# Mutations at the interface of a minibinder with glutathione S-transferase

An aspartate stood out beside the phenylalanines and isoleucines of the chosen site on the target, a glutathione S-transferase from Pseudomonadota. A helical minibinder of 64 residues was modelled against this surface. All structures and effects described here were computed predictions about the interface, and none was measured.

Target sequence: MAIWRYLEEHFPEKALLGRDAKEIALVAMWERRMDLNGFTPAMEAARNRAPGLVGRALPGPHAYDQIPALADRSLKRIDNFYDDLEEHLQASPFVVGDTFTVADITAFATVDFATAIGKPLPATHTAIRRWYDVVASRPSSLA

Starting binder sequence: MSLFERLKAFLEERFGLPSSFFPDFRLIRLAFSYMAEGYDPDEDEELPEDFLELVQEWFFVEYG

In silico complex, binder last:
């Protein structure tokens, strides 16, 4: 993510991208997993069914027709994302161990976005709820 | 106007959609807020303008 590389250059002491080579790799791997399995399916579901986005089913300069069946599959991918994240957070305080990182930011934004498109966090997913409330208590999360 | 109010206005003007249609906008705002926690604009007056320009270019590339 180019935006995060810029911010890391200006604010390296925050270490939200990791502190050493191993941690940096783990943060990048988990952030991509949150993006690929959570944020991307939520975006796909929204763009393939929103009436205001006819002909704009994908970001970018090219037009694409909406595919309603793809939106249906993406909603199921969001359910699977919640189940996978729930299992992971039963053993991990944050997405990458004990440290808040950009992987948590992507996951947190995903839960909010999925909620807005009709897939709120299930009441049974108490590990995600606990984690979400911890992240949401940070002043910067009100942005 | 604050940096993120200027960015919201850019998205609405350029793409004809409210910023809520761009979940990327929330990601970018969260990333800046967390990484720039304690940022003093008096110490680097160019950073808000540089960041705005970078994000505008990113949205041009991503959304045309």
């Amino acid at each position: 993510m180019a935006i995060w590389r810029y911010l890391e250059e200006h604010f390296p002491e925050k270490a939200l991208l990791g502190r050493d080579a191993k941690e940096i790799a783990l943060v990048a791997m988990w952030e991509r997993r949150m993006d690929l399995n959570g944020f991307t399916p939520a975006m796909e579901a929204a763009r393939n069914r929103a009436p205001g986005l006819v002909g704009r089913a994908l970001p970018g300069p090219h037009a694409y027709d909406q595919i309603p069946a793809l939106a249906d599959r993406s909603l199921k991918r969001i359910d699977n994302f919640y189940d996978d994240l729930e299992e992971h957070l039963q053993a991990s305080p944050f997405v990458v161990g004990d440290t808040f990182t950009v992987a948590d930011i992507t996951a947190f934004a995903t839960v909010d976005f999925a909620t807005a498109i009709g897939k709120p966090l299930p009441a049974t997913h108490t590990a995600i709820r606990r984690w979400y409330d911890v992240v949401a208590s940070r002043p910067s999360s009100l942005a | 106007m604050s940096l993120f109010e200027r960015l919201k206005a850019f998205l609405e003007e350029r793409f004809g959609l409210p910023s809520s249609f761009f979940p990327d906008f929330r990601l970018i705002r969260l990333a800046f807020s967390y990484m720039a926690e304690g940022y003093d604009p008096d110490e680097d007056e160019e950073l808000p303008e540089d960041f705005l320009e970078l994000v505008q270019e990113w949205f041009f590339v991503e959304y045309g």

Binder helix 2 supplied most of the starting interface, while helix 3 lay against the target's N-terminal helix and reached a loop around target Pro59. Each mutant of the binder was made from, and compared with, the best design so far.

## The contact faces of helices 2 and 3

Leu54Phe enlarged a helix 3 side chain that rested on target Ile3 and Tyr6. The mutation was predicted to destabilize the complex. No reliable binding pose emerged, so a poor fit of the rigid ring against the target helix was only a possible explanation.

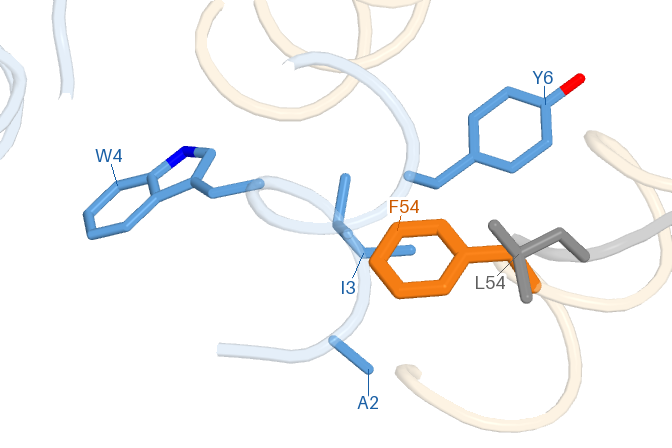
Leu54Phe, overlaid on the earlier pose near target Ile3 and Tyr6, with the old side chain in gray, the new one in orange and target residues in blue. These views use one predicted model apiece and draw its polar contacts as dashes; the text goes by what most predictions agree on, which may be fewer bonds.

Tyr34Ile and Ala36Leu were introduced together in helix 2. The tyrosine had touched target Phe100, Ile105, Arg138, Ser140 and Ser141, hydrogen bonding to the last, and the alanine had met target Phe11. The pair was expected to hurt, and the mutant could not be placed with confidence. Loss of the broad ring or crowding by leucine could each have been responsible.

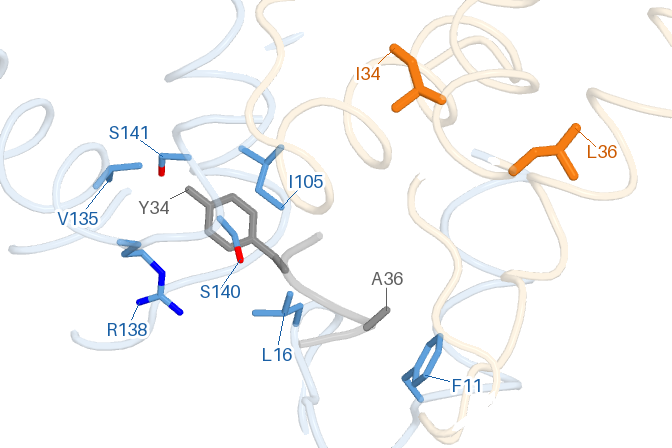
Tyr34Ile and Ala36Leu, overlaid on the earlier pose, with target Phe11, Ile105, Arg138 and Ser141.

Arg26Lys altered a helix 2 residue that formed a salt bridge with target Asp112 and hydrogen bonds to the backbone of target Ser141 and Ala143. It was predicted to be damaging and gave no dependable pose. Charge alone was probably insufficient, since lysine cannot spread hydrogen bonds as widely as arginine's guanidinium group.

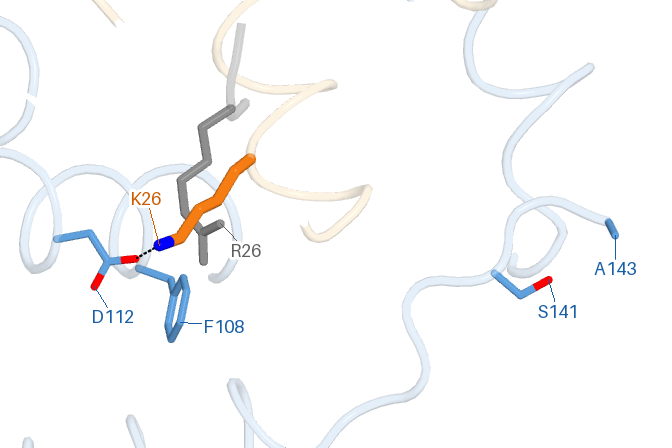
Arg26Lys beside target Asp112, Ser141 and Ala143.

Phe15Arg, in helix 1, was combined with Ser33Ile, in helix 2. The phenylalanine had only grazed target Arg56, whereas the serine lay against target Ser140 and bonded to it through the backbone. This mutant was predicted to destabilize the complex. Its placement was uncertain, and the two effects could not be separated.

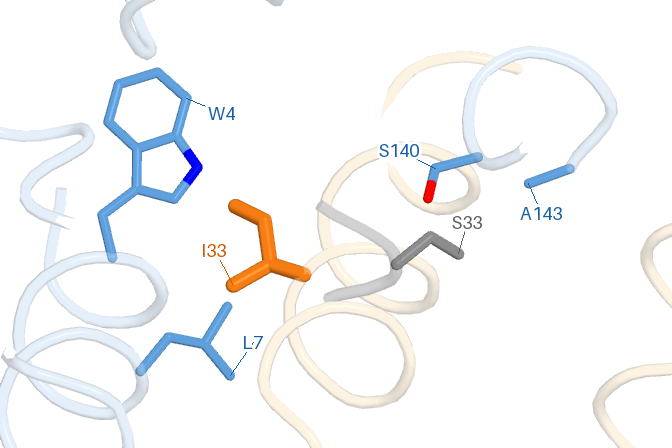
Ser33Ile, overlaid on the earlier pose, near target Ser140 and Ala143.

Tyr63Asn replaced the ring at the end of helix 3 that leaned on target Pro59. The change was expected to hurt, and no trustworthy pose was found. Aromatic rings pair well with proline, and a small polar amide presumably offered less surface.

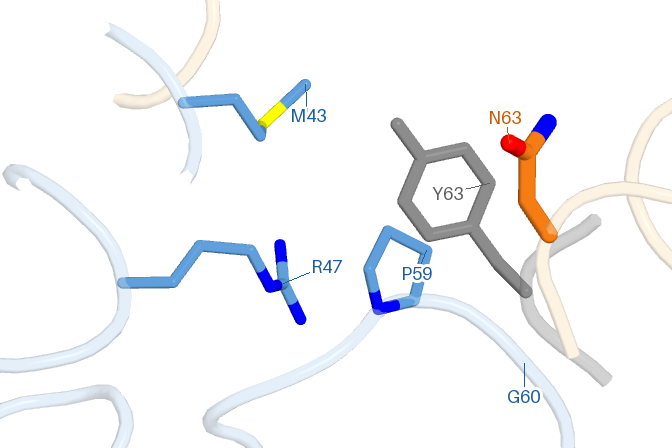
Tyr63Asn, overlaid on the earlier pose, near target Pro59 and Gly60.

Arg29Lys and Ala36Gly changed helix 2 residues that touched target Ala143 and Phe11, respectively. Together they were predicted to be damaging. The model did not settle on a binding mode; glycine may have loosened the helix end, although the lysine could also have contributed.

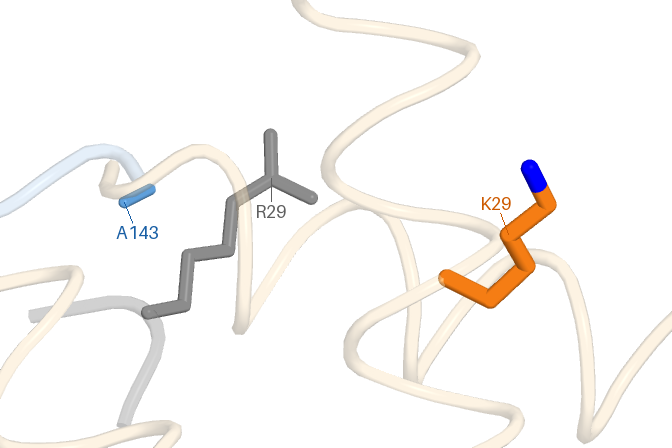
Arg29Lys, overlaid on the earlier pose, beside target Ala143.

Ala31Gln was paired with Glu62Asn. The alanine, in helix 2, had contacted target Trp4, and the glutamate, in helix 3, had shared a backbone hydrogen bond with target Gly60. The pair was predicted to stabilize the complex, and both mutations were carried forward. Each new residue kept its predecessor's contact. Binder Leu17, Phe21 and Leu30 gained contacts with target Arg56, Gly52 and Ala143, respectively, while binder Leu27 lost target Thr106 and Ala109. A small shift of the whole binder seemed plausible, but neither mutation could be credited alone.

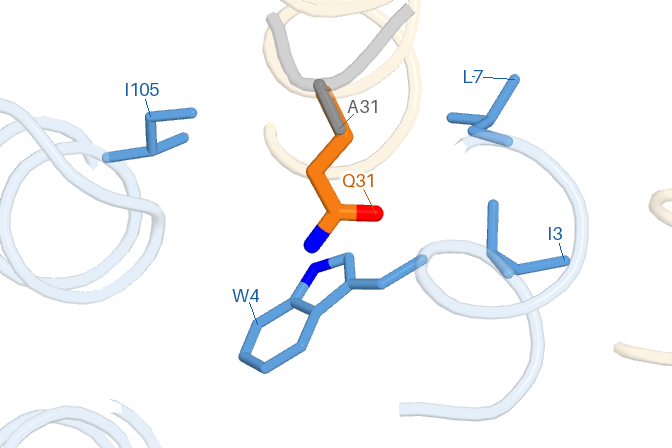
Ala31Gln among target Ile3, Trp4, Leu7 and Ile105.

## The hydrophobic patch and flanking loops

Pro23Met changed the helix 2 residue that nestled against target Phe39, Met43 and Phe113. It was predicted to be severely damaging, with no credible pose. The compact proline likely both fitted this patch and shaped the start of the helix, which a long, flexible methionine would do poorly despite being hydrophobic.

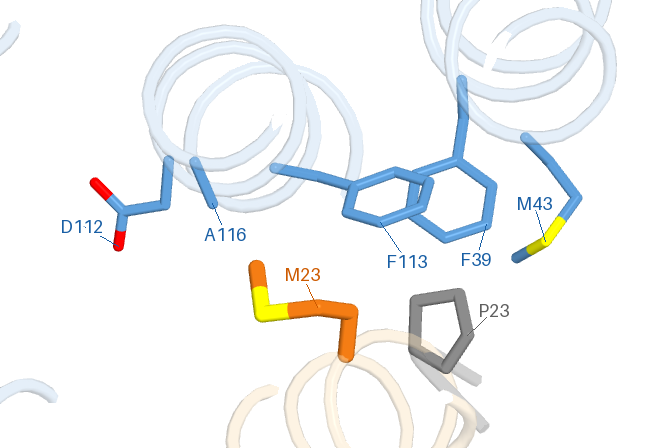
Pro23Met facing target Phe39, Met43 and Phe113.

Ser33Trp replaced a serine that, in the best design so far, made several hydrogen bonds with target Ser140. The mutation was expected to hurt. Although the resulting geometry was unresolved, the outcome suggested that a small polar residue suited this close approach to the target backbone.

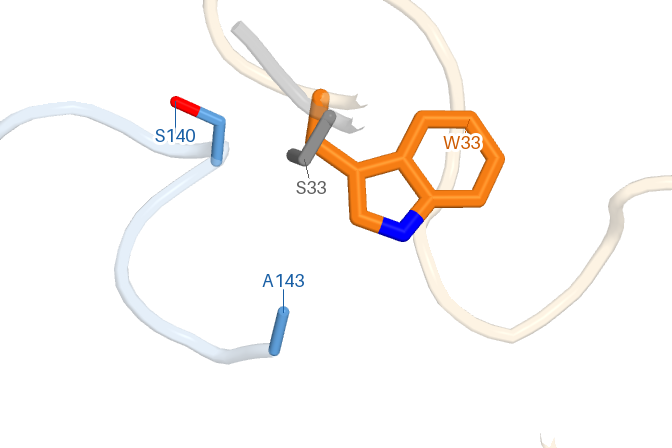
Ser33Trp near target Ser140 and Ala143.

Arg26Ile exchanged the arginine that linked target Asp112 to the backbone of target Ser141 and Ala143. This was predicted to destabilize the complex greatly, and the binder had no reliable placement. Isoleucine offers neither charge nor side-chain hydrogen bonds; alongside the lysine result, this implied that both mattered.

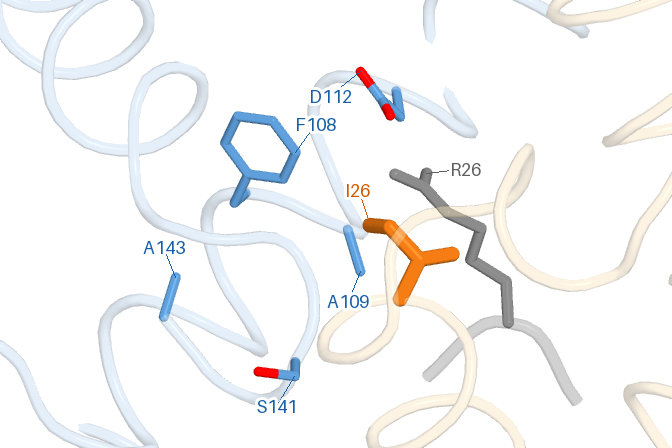
Arg26Ile with target Phe108, Asp112, Ser141 and Ala143.

Tyr63Leu put an aliphatic side chain where the ring had met target Pro59. It was predicted to be damaging. The leucine still reached Pro59 and added a backbone hydrogen bond with target Gly60, while binder Asp24 gained target Phe39 and binder Phe21 lost target Gly52. As with asparagine, the missing flat ring was a plausible cause.

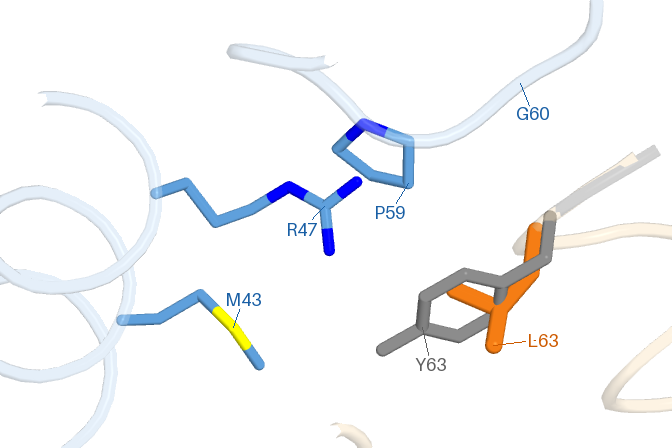
Tyr63Leu near target Arg47, Pro59 and Gly60.

Phe21Ile altered a binder loop residue that covered target Gly52 and Leu53. The substitution was expected to hurt. Isoleucine made no lasting contact, probably because its reach was shorter. Farther away, binder Leu30 lost target Ala143, and binder Ser33 lost some hydrogen bonding to target Ser140.

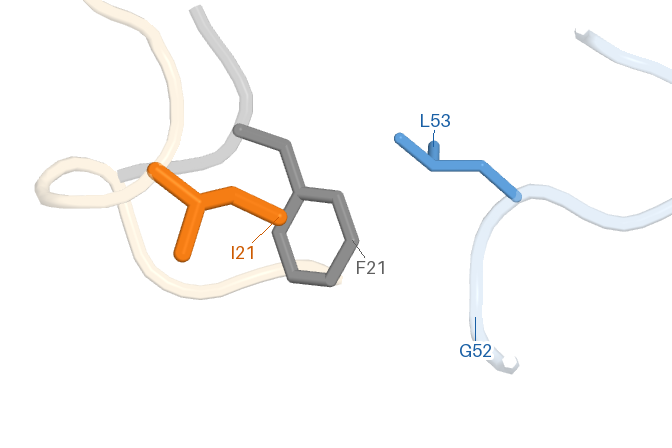
Phe21Ile beside target Gly52 and Leu53.

## The target's C-terminal segment and N-terminal helix

Tyr34Phe removed the hydroxyl from a residue that hydrogen bonded to target Ser141 and the backbone of target Val135, with its ring among target Phe100, Ile105, Arg138 and Ser140. The mutation was predicted to be strongly advantageous and was retained. The ring kept all its packing partners without those bonds. Binder Leu30 gained target Phe108, and binder Glu37 gained a salt bridge with target Arg138 and a hydrogen bond to target Ser140. Burying the hydroxyl may have cost more than its bonds repaid, and its removal may have let the neighbours settle.

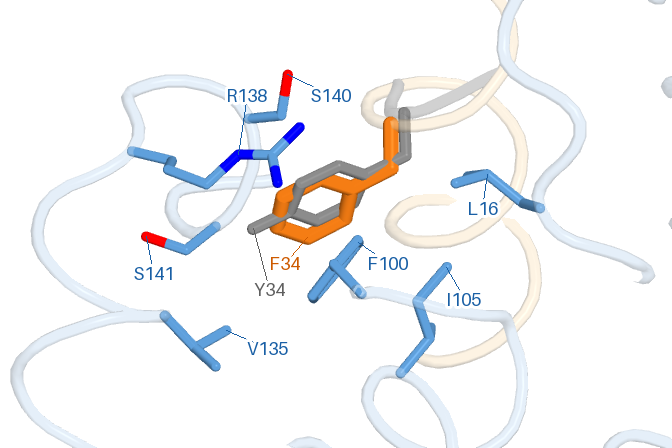
Tyr34Phe among target Phe100, Ile105, Val135, Arg138 and Ser141.

Phe51Met and Asn62Gln were combined in helix 3, where the phenylalanine lay on target Ile3 and Leu7 and the asparagine's backbone bonded to target Gly60. They were expected to hurt considerably. Methionine kept both contacts and added target Tyr6, while glutamine switched to a backbone hydrogen bond with target Arg47, leaving Gly60 to binder Val61. Binder Leu17, Leu30 and Glu37 lost packing against target Arg56, Ala143 and Ser140, respectively. Rearrangement of the helix end may have disturbed the wider interface, though neither mutation was tested alone.

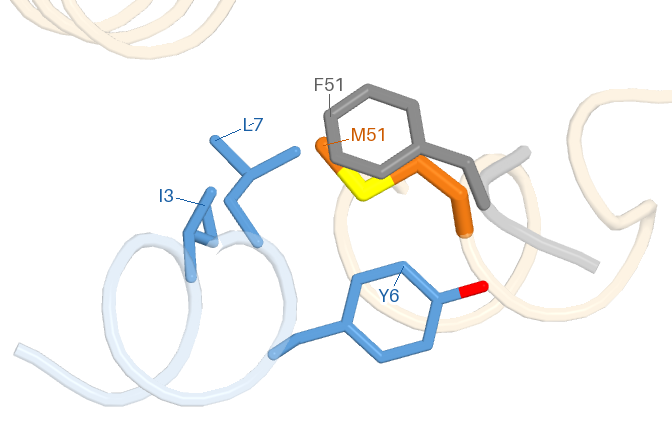
Phe51Met against target Ile3, Tyr6 and Leu7.

Phe34Tyr returned the hydroxyl to the ring beside target Phe100 and Ile105, while Leu54Ile changed a residue touching target Tyr6. This mutant was predicted to destabilize the complex markedly. Isoleucine kept Tyr6 and the binder tyrosine regained its bond to target Ser141, but binder Glu37 lost its salt bridge with target Arg138. Given the earlier single mutation at position 34, the hydroxyl probably explained much of the decline.

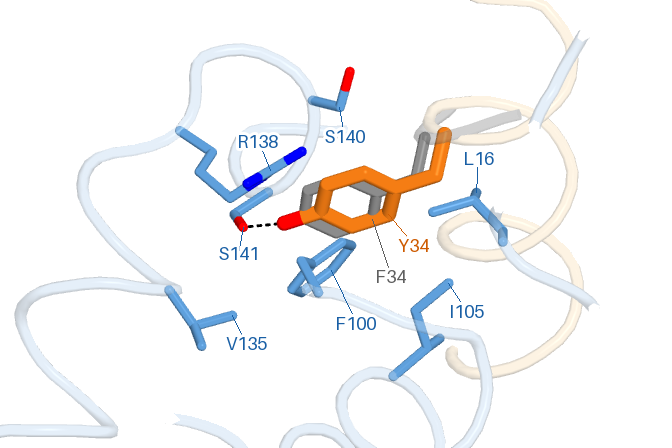
Phe34Tyr with target Phe100, Ile105, Arg138 and Ser141.

Leu54Tyr placed a phenol ring where leucine had met target Tyr6. It was predicted to be damaging. The new residue touched both target Ile3 and Tyr6; binder Phe51 gained a backbone hydrogen bond to Tyr6, and binder Asp50 lost contact with it. These contacts did not clearly explain the result, but the earlier phenylalanine mutant also suggested that rings fitted poorly here.

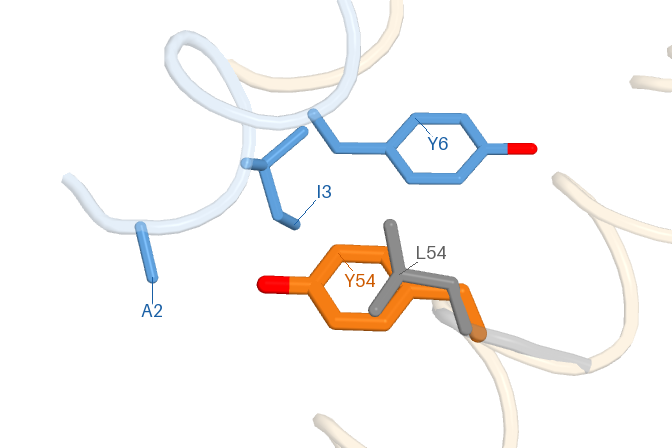
Leu54Tyr beside target Ala2, Ile3 and Tyr6.

Met35Tyr and Ala36Ser changed the end of helix 2, where methionine contacted target Trp4, Leu7, Glu8 and Leu16, and alanine contacted target Phe11. The pair was expected to help, and both mutations joined the best design so far. Tyrosine kept the methionine's partners, added target Phe11, Lys14 and Val102, and hydrogen bonded to Glu8 and, through its backbone, to Lys14. Serine stayed on Phe11. Fuller packing by the ring was a likely reason, although the serine's share was unknown.

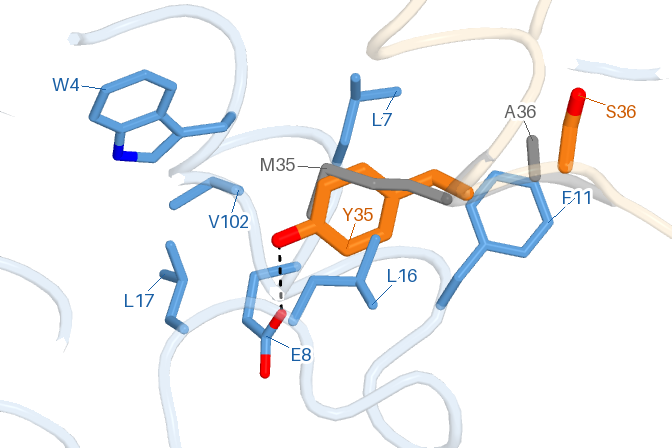
Met35Tyr and Ala36Ser among target Trp4, Glu8, Phe11, Leu16 and Val102.

Asp44Ser, at a loop position that only brushed target His10, accompanied Leu47Ile, at a helix 3 position against target Tyr6, His10 and Phe11. The pair was predicted to be tolerated, with essentially no change, and was not carried forward. Serine made no persistent contact, and isoleucine kept His10 and Phe11 but lost Tyr6, suggesting some latitude at this edge.

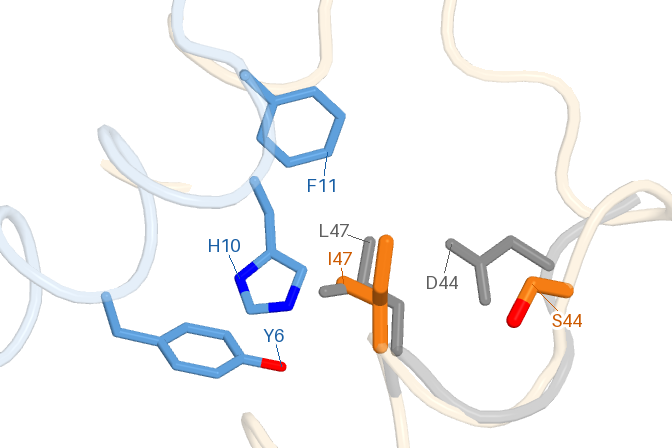
Leu47Ile and Asp44Ser near target Tyr6, His10 and Phe11.

Ser33Ile was combined with Glu37Asn. Both original residues had hydrogen bonded to target Ser140, and the glutamate also made a salt bridge with target Arg138 and a backbone bond to target Lys14. The combination was predicted to destabilize the complex. Isoleucine moved onto target Pro139 and Leu142, while asparagine touched Pro139 and bonded to the Ser140 backbone. The salt bridge disappeared, and binder Arg26 lost its bonds to target Ser141 and Ala143. Added bulk, lost charge or both may have shifted the target's C-terminal segment.

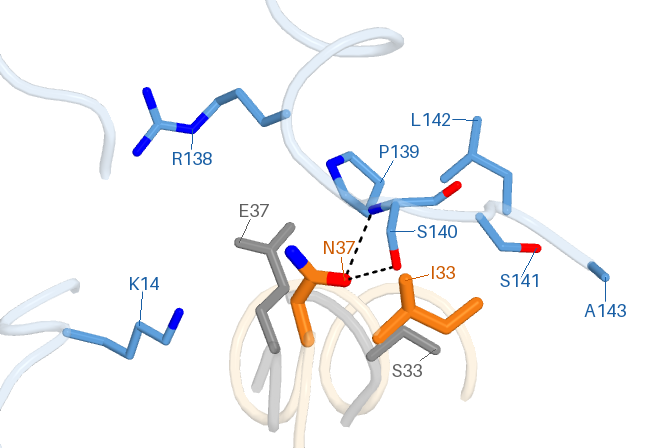
Glu37Asn and Ser33Ile along target Arg138, Pro139, Ser140 and Leu142.

## The whole interface

The best design overall carried Ala31Gln, Tyr34Phe, Met35Tyr, Ala36Ser and Glu62Asn. It was predicted to form a far more favorable complex than the starting binder, and its interface was modelled with confidence.

Final binder sequence: MSLFERLKAFLEERFGLPSSFFPDFRLIRLQFSFYSEGYDPDEDEELPEDFLELVQEWFFVNYG

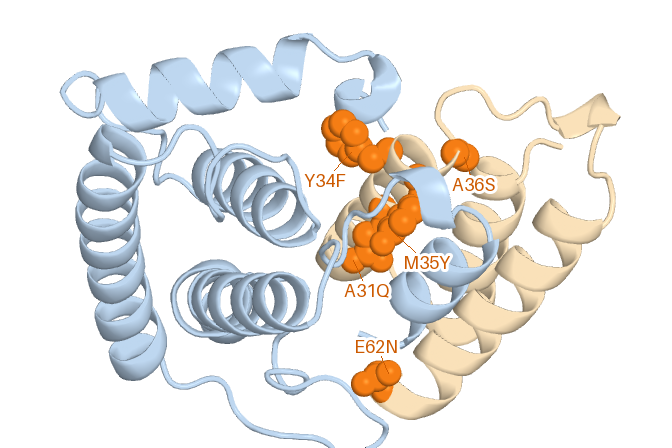
The final complex, with the target in pale blue, the binder in pale orange and side chains that differ from the start as orange spheres.

The predictions favored an interface carried by binder helix 2. They preferred compact Pro23 on the target patch of Phe39, Met43 and Phe113, and binder Arg26 bridging target Asp112 and the C-terminal backbone. Binder position 34 did best with a ring lacking a hydroxyl, whereas tyrosine at 35, tested only alongside Ser36, found a hydrogen-bond partner in target Glu8. A small polar residue at binder position 33 and, less certainly, an acidic one at 37 complemented target Ser140 and Arg138.

Around this core, the predictions favored aromatic binder residues at 21 and 63 against the target's loop residues, and leucine at 54 beside binder Phe51 on the target's N-terminal helix. They argued against replacing binder Pro23 or Arg26, adding bulk at 33, restoring the hydroxyl at 34, or placing a ring at 54. Additional contacts at a mutated position did not by themselves signal a better predicted complex, particularly when others were lost elsewhere.